# Mutating a nanobody against a DUF503 domain-containing protein

The target was a DUF503 domain-containing protein from Atribacterota, or possibly one domain of it.

Target sequence: MRIGAGQVLLSIPESFSLKDKRRIMNSIKQRLKNRFNLSVIEINPDIAWNQGLIGFACVGEDEMTVKHMIDQIGRFMEDDGRYEIIQFNIQIY

Starting nanobody (VHH): QLQLVESGGGLVQAGGSMRLSCAASRNIINLDMGWHRQAPGKQRELVAKIEGTTITYADSVKGRFTISRDNTKNTVYLQMNSLKVEDTAVYYCAAKVPFLTREYWGQGTQVTVSS

Backbone model:
């Protein structure tokens, strides 16, 4: 059993208010939870006006399974036009 | 999304020098970036890349080409010295976010080396 953990820094150029940012970040988290079997949170919600930092964790049978799921998560997130991925930092335990 | 624009290509005599630039539409500090080239009738090949602090060169350009980056200008450079006719190609800038598989490409800039 292996655990994949990720931190994803997002730029959200269409966010013009704290309310807009919160709405967009909650939508991103919910879409991830709906598509993947993972735990997801927002890290440091006050980091910047138009930026968001997401943390997630997932579990797999082995390292290859975890890497594949992380690849799928990355591709899923890259297809969302509401933000740009600035960093995608991964650790496997 | 990330856009890359190459510049600095053109015609140069063999033995000459040329510097290519690649301007990115965002901060590049955490991107993997590099240069590829494609000569007529040949496959695109890696020329040089920067991944974090690691720099890699193709054997055919070692000692002649230098890749560098200026994070304050969001620009990657390729300094080409001692140019040969066989360096004639379209040069492409490429970038990716580490751990992701999507690659971003510029439109390319023509480099022509005359004898």
């Amino acid at each position: 059993m292996r655990i994949g953990a990720g931190q994803v820094l997002l730029s959200i150029p269409e966010s013009f208010s704290l309310k807009d940012k919160r709405r967009i970040m909650n939508s991103i988290k919910q879409r991830l939870k709906n598509r993947f079997n993972l735990s997801v949170i927002e890290i440091n919600p006050d980091i910047a006006w138009n930026q968001g930092l997401i943390g997630f964790a997932c579990v797999g049978e082995d390292e290859m399974t975890v890497k594949h799921m992380i690849d799928q998560i990355g591709r899923f997130m890259e297809d969302d036009g509401r933000y740009e991925i600035i960093q995608f930092n991964i650790q496997i335990y | 999304q990330l856009q890359l624009v190459e510049s600095g290509g053109g015609l140069v005599q063999a033995g000459g020098s040329m510097r290519l630039s690649c301007a990115a539409s965002r901060n590049i500090i955490n991107l993997d970036m590099g240069w590829h080239r494609q000569a007529p009738g040949k496959q695109r090949e890696l020329v040089a890349k920067i991944e974090g602090t690691t720099i890699t060169y193709a054997d055919s350009v070692k000692g002649r080409f230098t890749i560098s980056r200026d994070n304050t200008k969001n620009t990657v450079y390729l300094q080409m010295n001692s140019l040969k006719v066989e360096d004639t190609a379209v040069y492409y800038c490429a970038a990716k976010v580490p751990f992701l598989t999507r690659e971003y490409w510029g439109q390319g800039t023509q480099v022509t080396v005359s004898s």

Residues are numbered sequentially along each chain, without an antibody numbering scheme. All structures were modeled, and the binding effects estimated from them have not been tested by experiment.

The target site combined a helix, bearing the charged D71, R75, E78 and D79, with a largely hydrophobic strand running from E84 to I90. In the starting binder, R26 and N30 of CDR1 met the strand, as did V97 and F99 of CDR3. Further along CDR3, L100 lay between strand and helix, and R102 formed a salt bridge with target D79.

Each design was made from and compared with the reference, the best sequence so far. Mutations always refer to the binder.

## Design 1: T101R+R102K

T101R+R102K in CDR3 was predicted to be neutral, and the starting nanobody remained the reference. T101 had only grazed target R75, whereas R101 rested against it and formed a salt bridge with target E78. K102 lost the arginine's salt bridge to target D79. One charge pair may have compensated for the other.

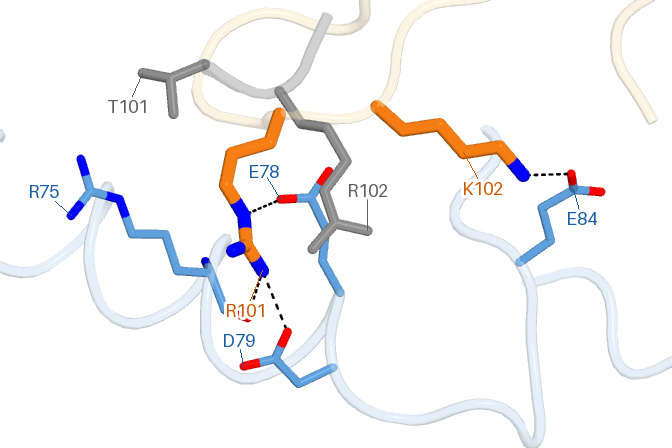
T101R+R102K near target R75, E78, D79 and E84, with old side chains gray, new ones orange and target residues blue. The close-ups each come from a single predicted structure, whose polar contacts are dashed; only those that persist from model to model count as bonds in the text.

## Design 2: F99G+L100I

F99G+L100I was predicted to be beneficial and became the reference. Glycine gave up the phenylalanine's packing against target F88 and I90. I100 kept the leucine's contacts with target G74, E78 and F88 but exchanged I85 for R75, and binder T101 gained a backbone hydrogen bond to target D71. A flexible glycine beside a differently branched side chain may have let CDR3 settle toward the helix, though neither mutation was tested alone.

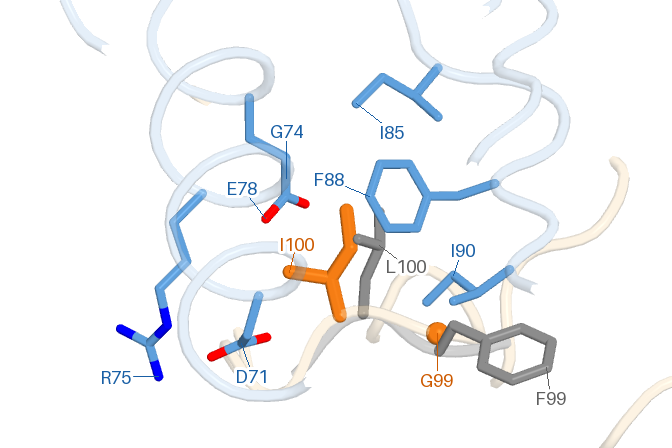
F99G+L100I with target residues including G74, R75, E78, F88 and I90.

## Design 3: V97H+E103L

The prediction for V97H+E103L was beneficial, so both mutations were carried forward. V97 had hardly reached the target, while the larger H97 ring lay against target I85 and F88. Position 103 made no lasting contact before or after. Elsewhere, target E84 gained a salt bridge from binder R26 and a backbone hydrogen bond from framework L2. Fuller coverage of the strand plausibly helped, but the credit belongs to the pair.

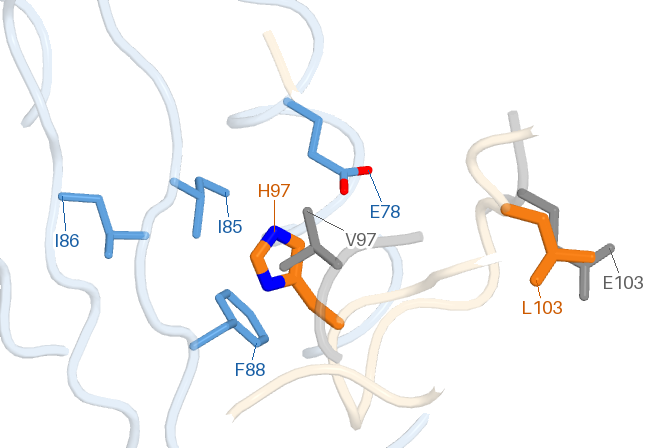
V97H+E103L with target E78, I85, I86 and F88.

## Design 4: R26L+Y104T

R26L+Y104T was predicted to be strongly deleterious and was discarded. In the reference, R26 paired with target E84 and hydrogen-bonded to the I85 backbone, while Y104 packed against and hydrogen-bonded to target E78. The variant could not be placed reliably. Leucine's side chain cannot make those polar bonds and threonine lacks tyrosine's reach, so either could have contributed.

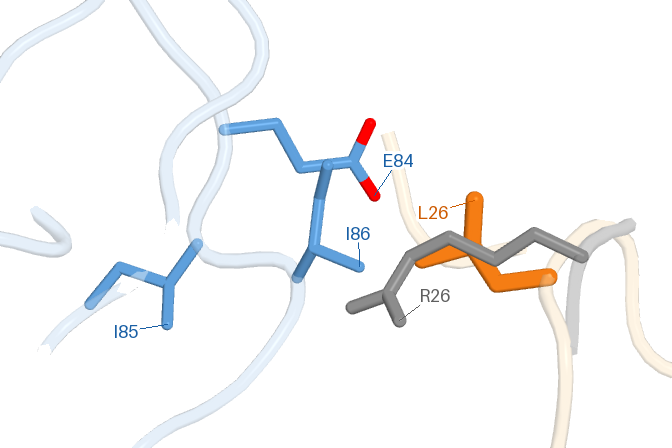
R26L laid onto the reference pose, beside target E84, I85 and I86.

## Design 5: R102G

On its own, R102G was predicted to be strongly deleterious, leaving the reference unchanged. R102 had leaned on target E78 and formed salt bridges with E78 and D79, despite the like charge of target R75 nearby. No convincing pose emerged with glycine, which presumably removed an electrostatic anchor and may also have loosened the loop.

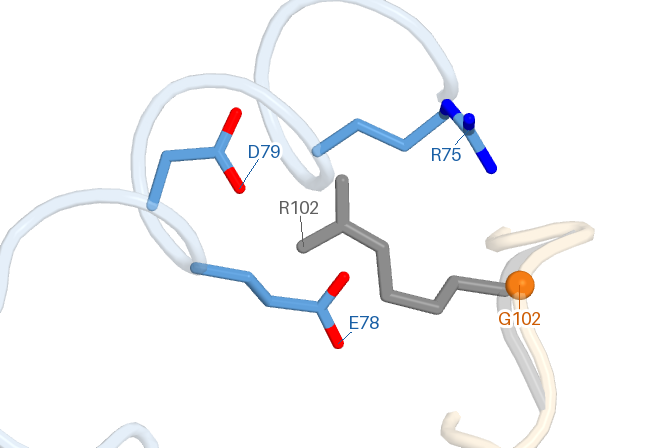
R102G laid onto the reference pose, near target R75, E78 and D79.

## Design 6: G99H

G99H, predicted to be beneficial, gave the new reference. G99 had merely brushed target I70 and D71, whereas H99 packed against target F88 and I90. Binder R26 also gained contact with target I86. A ring again covered the hydrophobic patch vacated in design 2, which probably explains the gain.

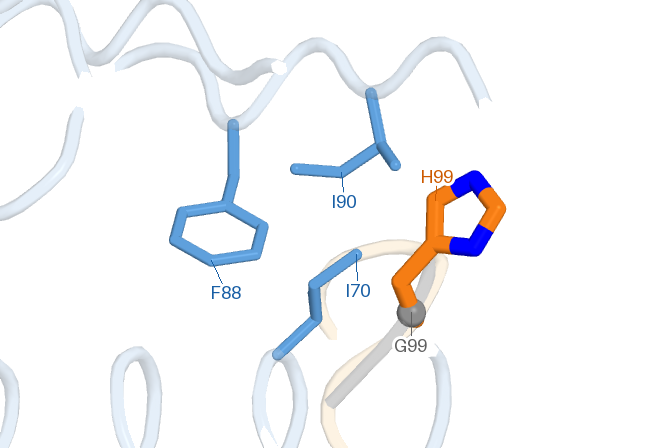
G99H beside target I70, F88 and I90.

## Design 7: R26N+R102K

R26N+R102K was predicted to be strongly deleterious and was not kept. The short, uncharged N26 lost the arginine's hold on target E84, I85 and I86. K102 still touched target E78 but formed no salt bridge, so conserving charge did not conserve the interaction. Unlike in design 1, there was no R101 to offer a substitute, although the loss at position 26 could also account for the result.

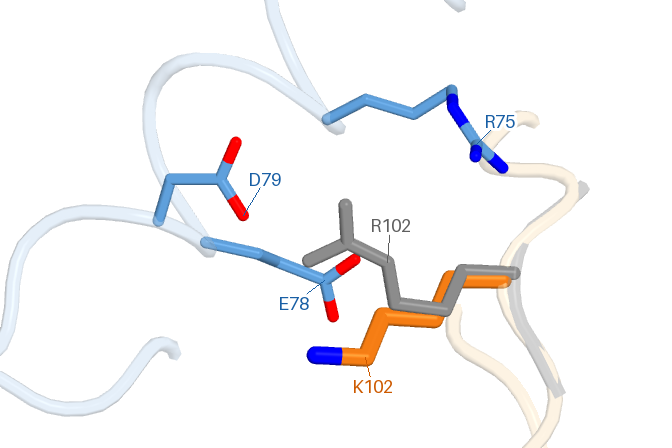
R102K near target R75, E78 and D79.

## Design 8: N30S+H99L

A strongly deleterious effect was predicted for N30S+H99L, and the reference stood. N30 had rested on target Q87, and H99 on target F88 and I90. Changing both may have weakened the fit along the strand, but the variant's pose was too uncertain to reveal new contacts.

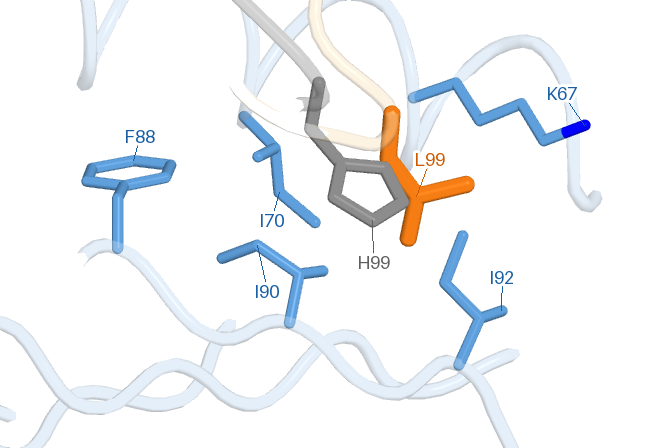
H99L with target K67, I70, F88, I90 and I92.

## Design 9: I55L

I55L in CDR2 was predicted to be neutral and was not adopted. Neither side chain made a persistent contact with the target, consistent with a conservative exchange away from the interface.

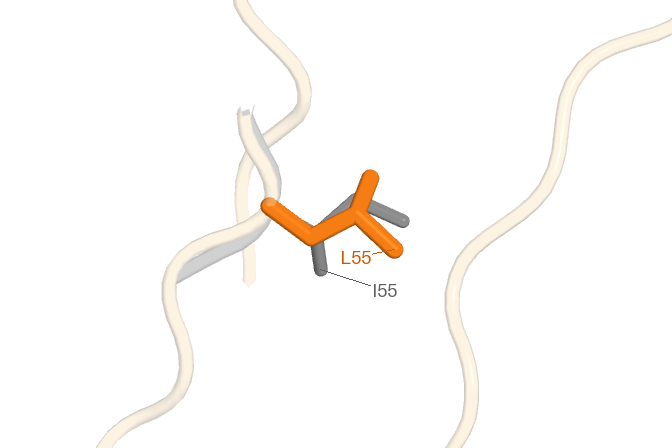
I55L, with no target residue close enough to be drawn.

## Design 10: P98Q+H99L

P98Q+H99L was predicted to be strongly deleterious and was dropped. Position 98 only skimmed target F88 in either form. L99 kept target I90 but left F88 for K67 and I70, while binder N30 and I100 lost their packing on target Q87 and R75, respectively. Losing proline's rigidity, histidine's flat ring or both may have shifted the loop.

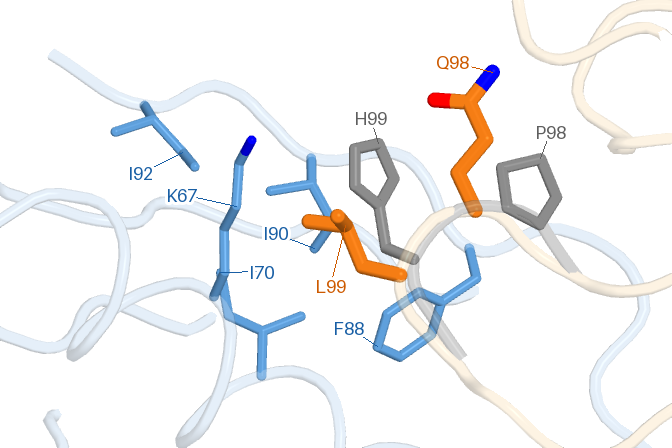
P98Q+H99L with target K67, I70, F88, I90 and I92.

## Design 11: T101I+R102L

For T101I+R102L the prediction was strongly deleterious, so the reference stayed. T101 had hydrogen-bonded to target D71 and R75, next to the salt bridges of R102. The variant had no dependable pose, and its hydrophobic side chains were probably poor partners for this charged face of the helix.

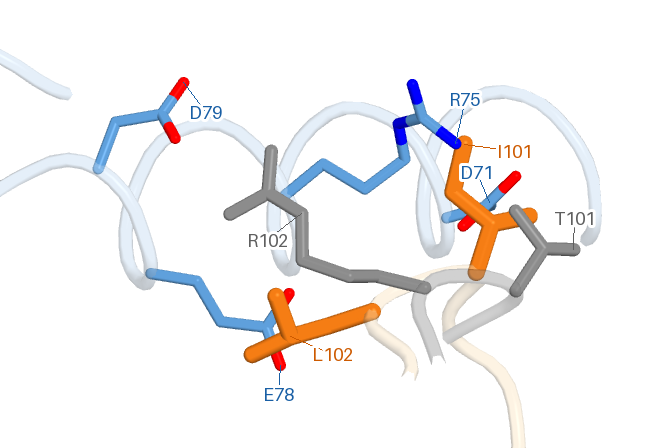
T101I+R102L laid onto the reference pose, near target D71, R75, E78 and D79.

## Design 12: H97W

H97W was predicted to be strongly deleterious and was rejected. Tryptophan spread along the target strand from I85 to F88, but lacked histidine's hydrogen bond to the I85 backbone. Binder N30, H99 and I100 also lost packing against target Q87, F88 and R75, respectively. The bulky ring apparently gained its contacts at its neighbors' expense.

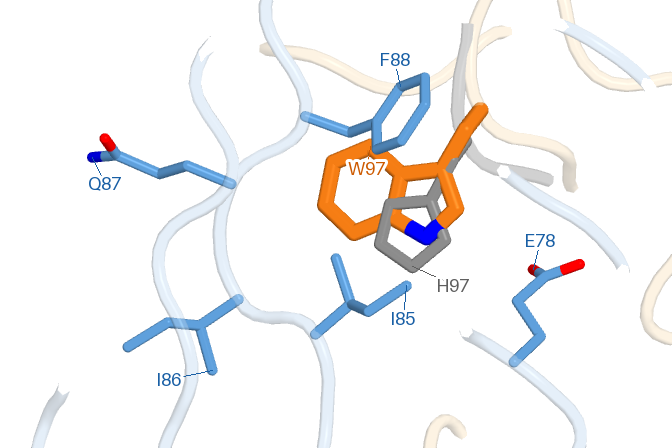
H97W beside target E78, I85, I86, Q87 and F88.

## Design 13: R102Q

R102Q was predicted to be deleterious, and arginine was retained. Glutamine made only glancing contact with target R75 and E78, and the salt bridges disappeared. The penalty was smaller than glycine's, though against a different reference, and it suggests that polarity alone could not replace arginine's charge and reach.

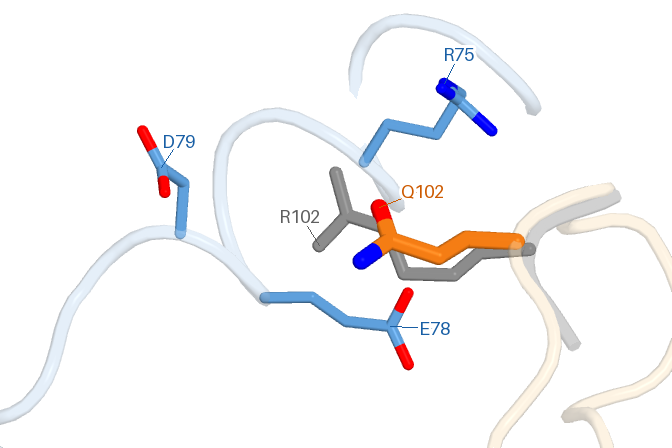
R102Q near target R75, E78 and D79.

## Design 14: H97Y+H99M

H97Y+H99M, predicted to be strongly deleterious, was set aside. The histidines had together covered target I85, F88 and I90, and no trustworthy pose was found without them. Tyrosine may have crowded the strand as tryptophan seemed to, but its effect could not be separated from methionine's.

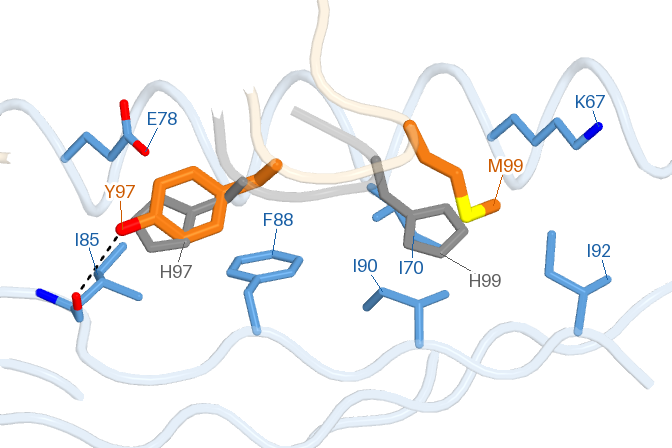
H97Y+H99M with target residues including I70, I85, F88 and I90.

## Design 15: I100Y

The single mutation I100Y was predicted to be strongly deleterious and was not carried forward. I100 had nestled among target G74, R75, E78 and F88, where glycine's lack of a side chain leaves some room. Tyrosine was probably too large for that space, although the variant yielded no reliable pose to confirm this.

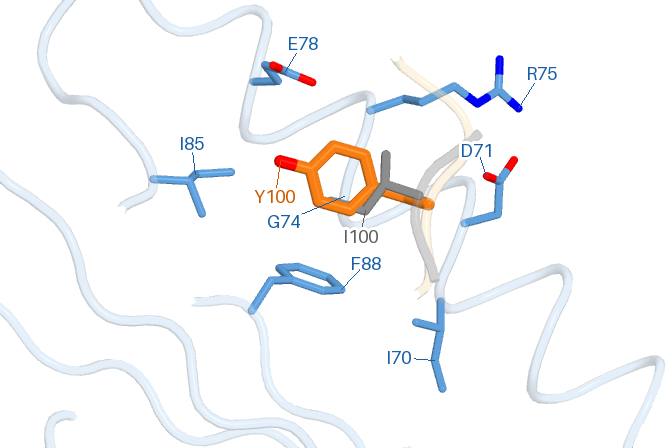
I100Y with target residues including G74, R75, E78 and F88.

## Design 16: H97N+T101W

H97N+T101W was predicted to be strongly deleterious, and the reference held. The pair replaced H97, hydrogen-bonded to the target I85 backbone, and T101, hydrogen-bonded to target D71 and R75. The variant's placement was uncertain. Asparagine offers less packing surface, and tryptophan puts bulk where a small hydroxyl group had been, so either might have disturbed the fit.

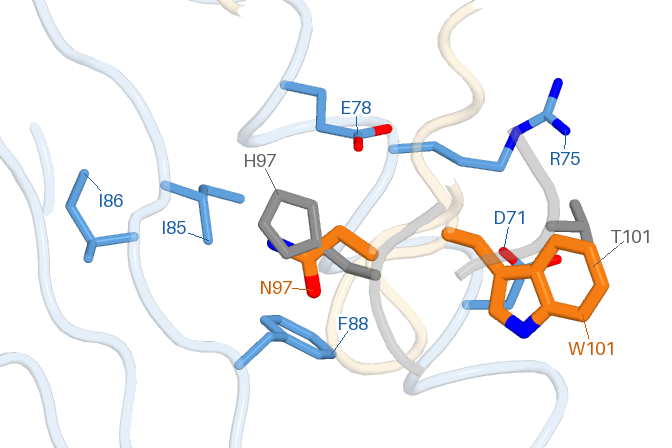
H97N+T101W laid onto the reference pose, with target residues including D71, R75, I85 and F88.

## The final design

The best overall was design 6, which differed from the start by V97H+F99H+L100I+E103L. Together these mutations were predicted to be strongly beneficial, although the interface was modeled with only moderate confidence.

Final sequence: QLQLVESGGGLVQAGGSMRLSCAASRNIINLDMGWHRQAPGKQRELVAKIEGTTITYADSVKGRFTISRDNTKNTVYLQMNSLKVEDTAVYYCAAKHPHITRLYWGQGTQVTVSS

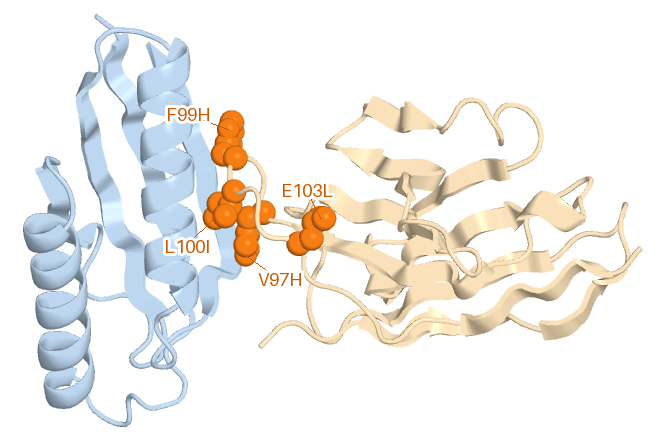
The final complex, with the target pale blue, the binder pale orange and side chains that differ from the start as orange spheres.

## What this target wants from a binder

Along the target strand, the predictions favored compact rings: binder H97 against I85 and F88, with a hydrogen bond to the I85 backbone, and binder H99 over F88 and I90. CDR1 supported them, with the long, positive R26 at target E84 and N30 at target Q87. Between strand and helix, a branched aliphatic residue suited position 100. On the charged helix, the favored partners were polar: T101 for target D71 and R75, R102 for target E78 and D79, and Y104 for target E78.

The clearest things to avoid, each isolated by a single mutation, were tryptophan at 97, tyrosine at 100, and glycine or glutamine at 102. Replacing R26, or putting aliphatic side chains at 99 or hydrophobic ones at 101, was also disfavored, though only tested alongside other mutations.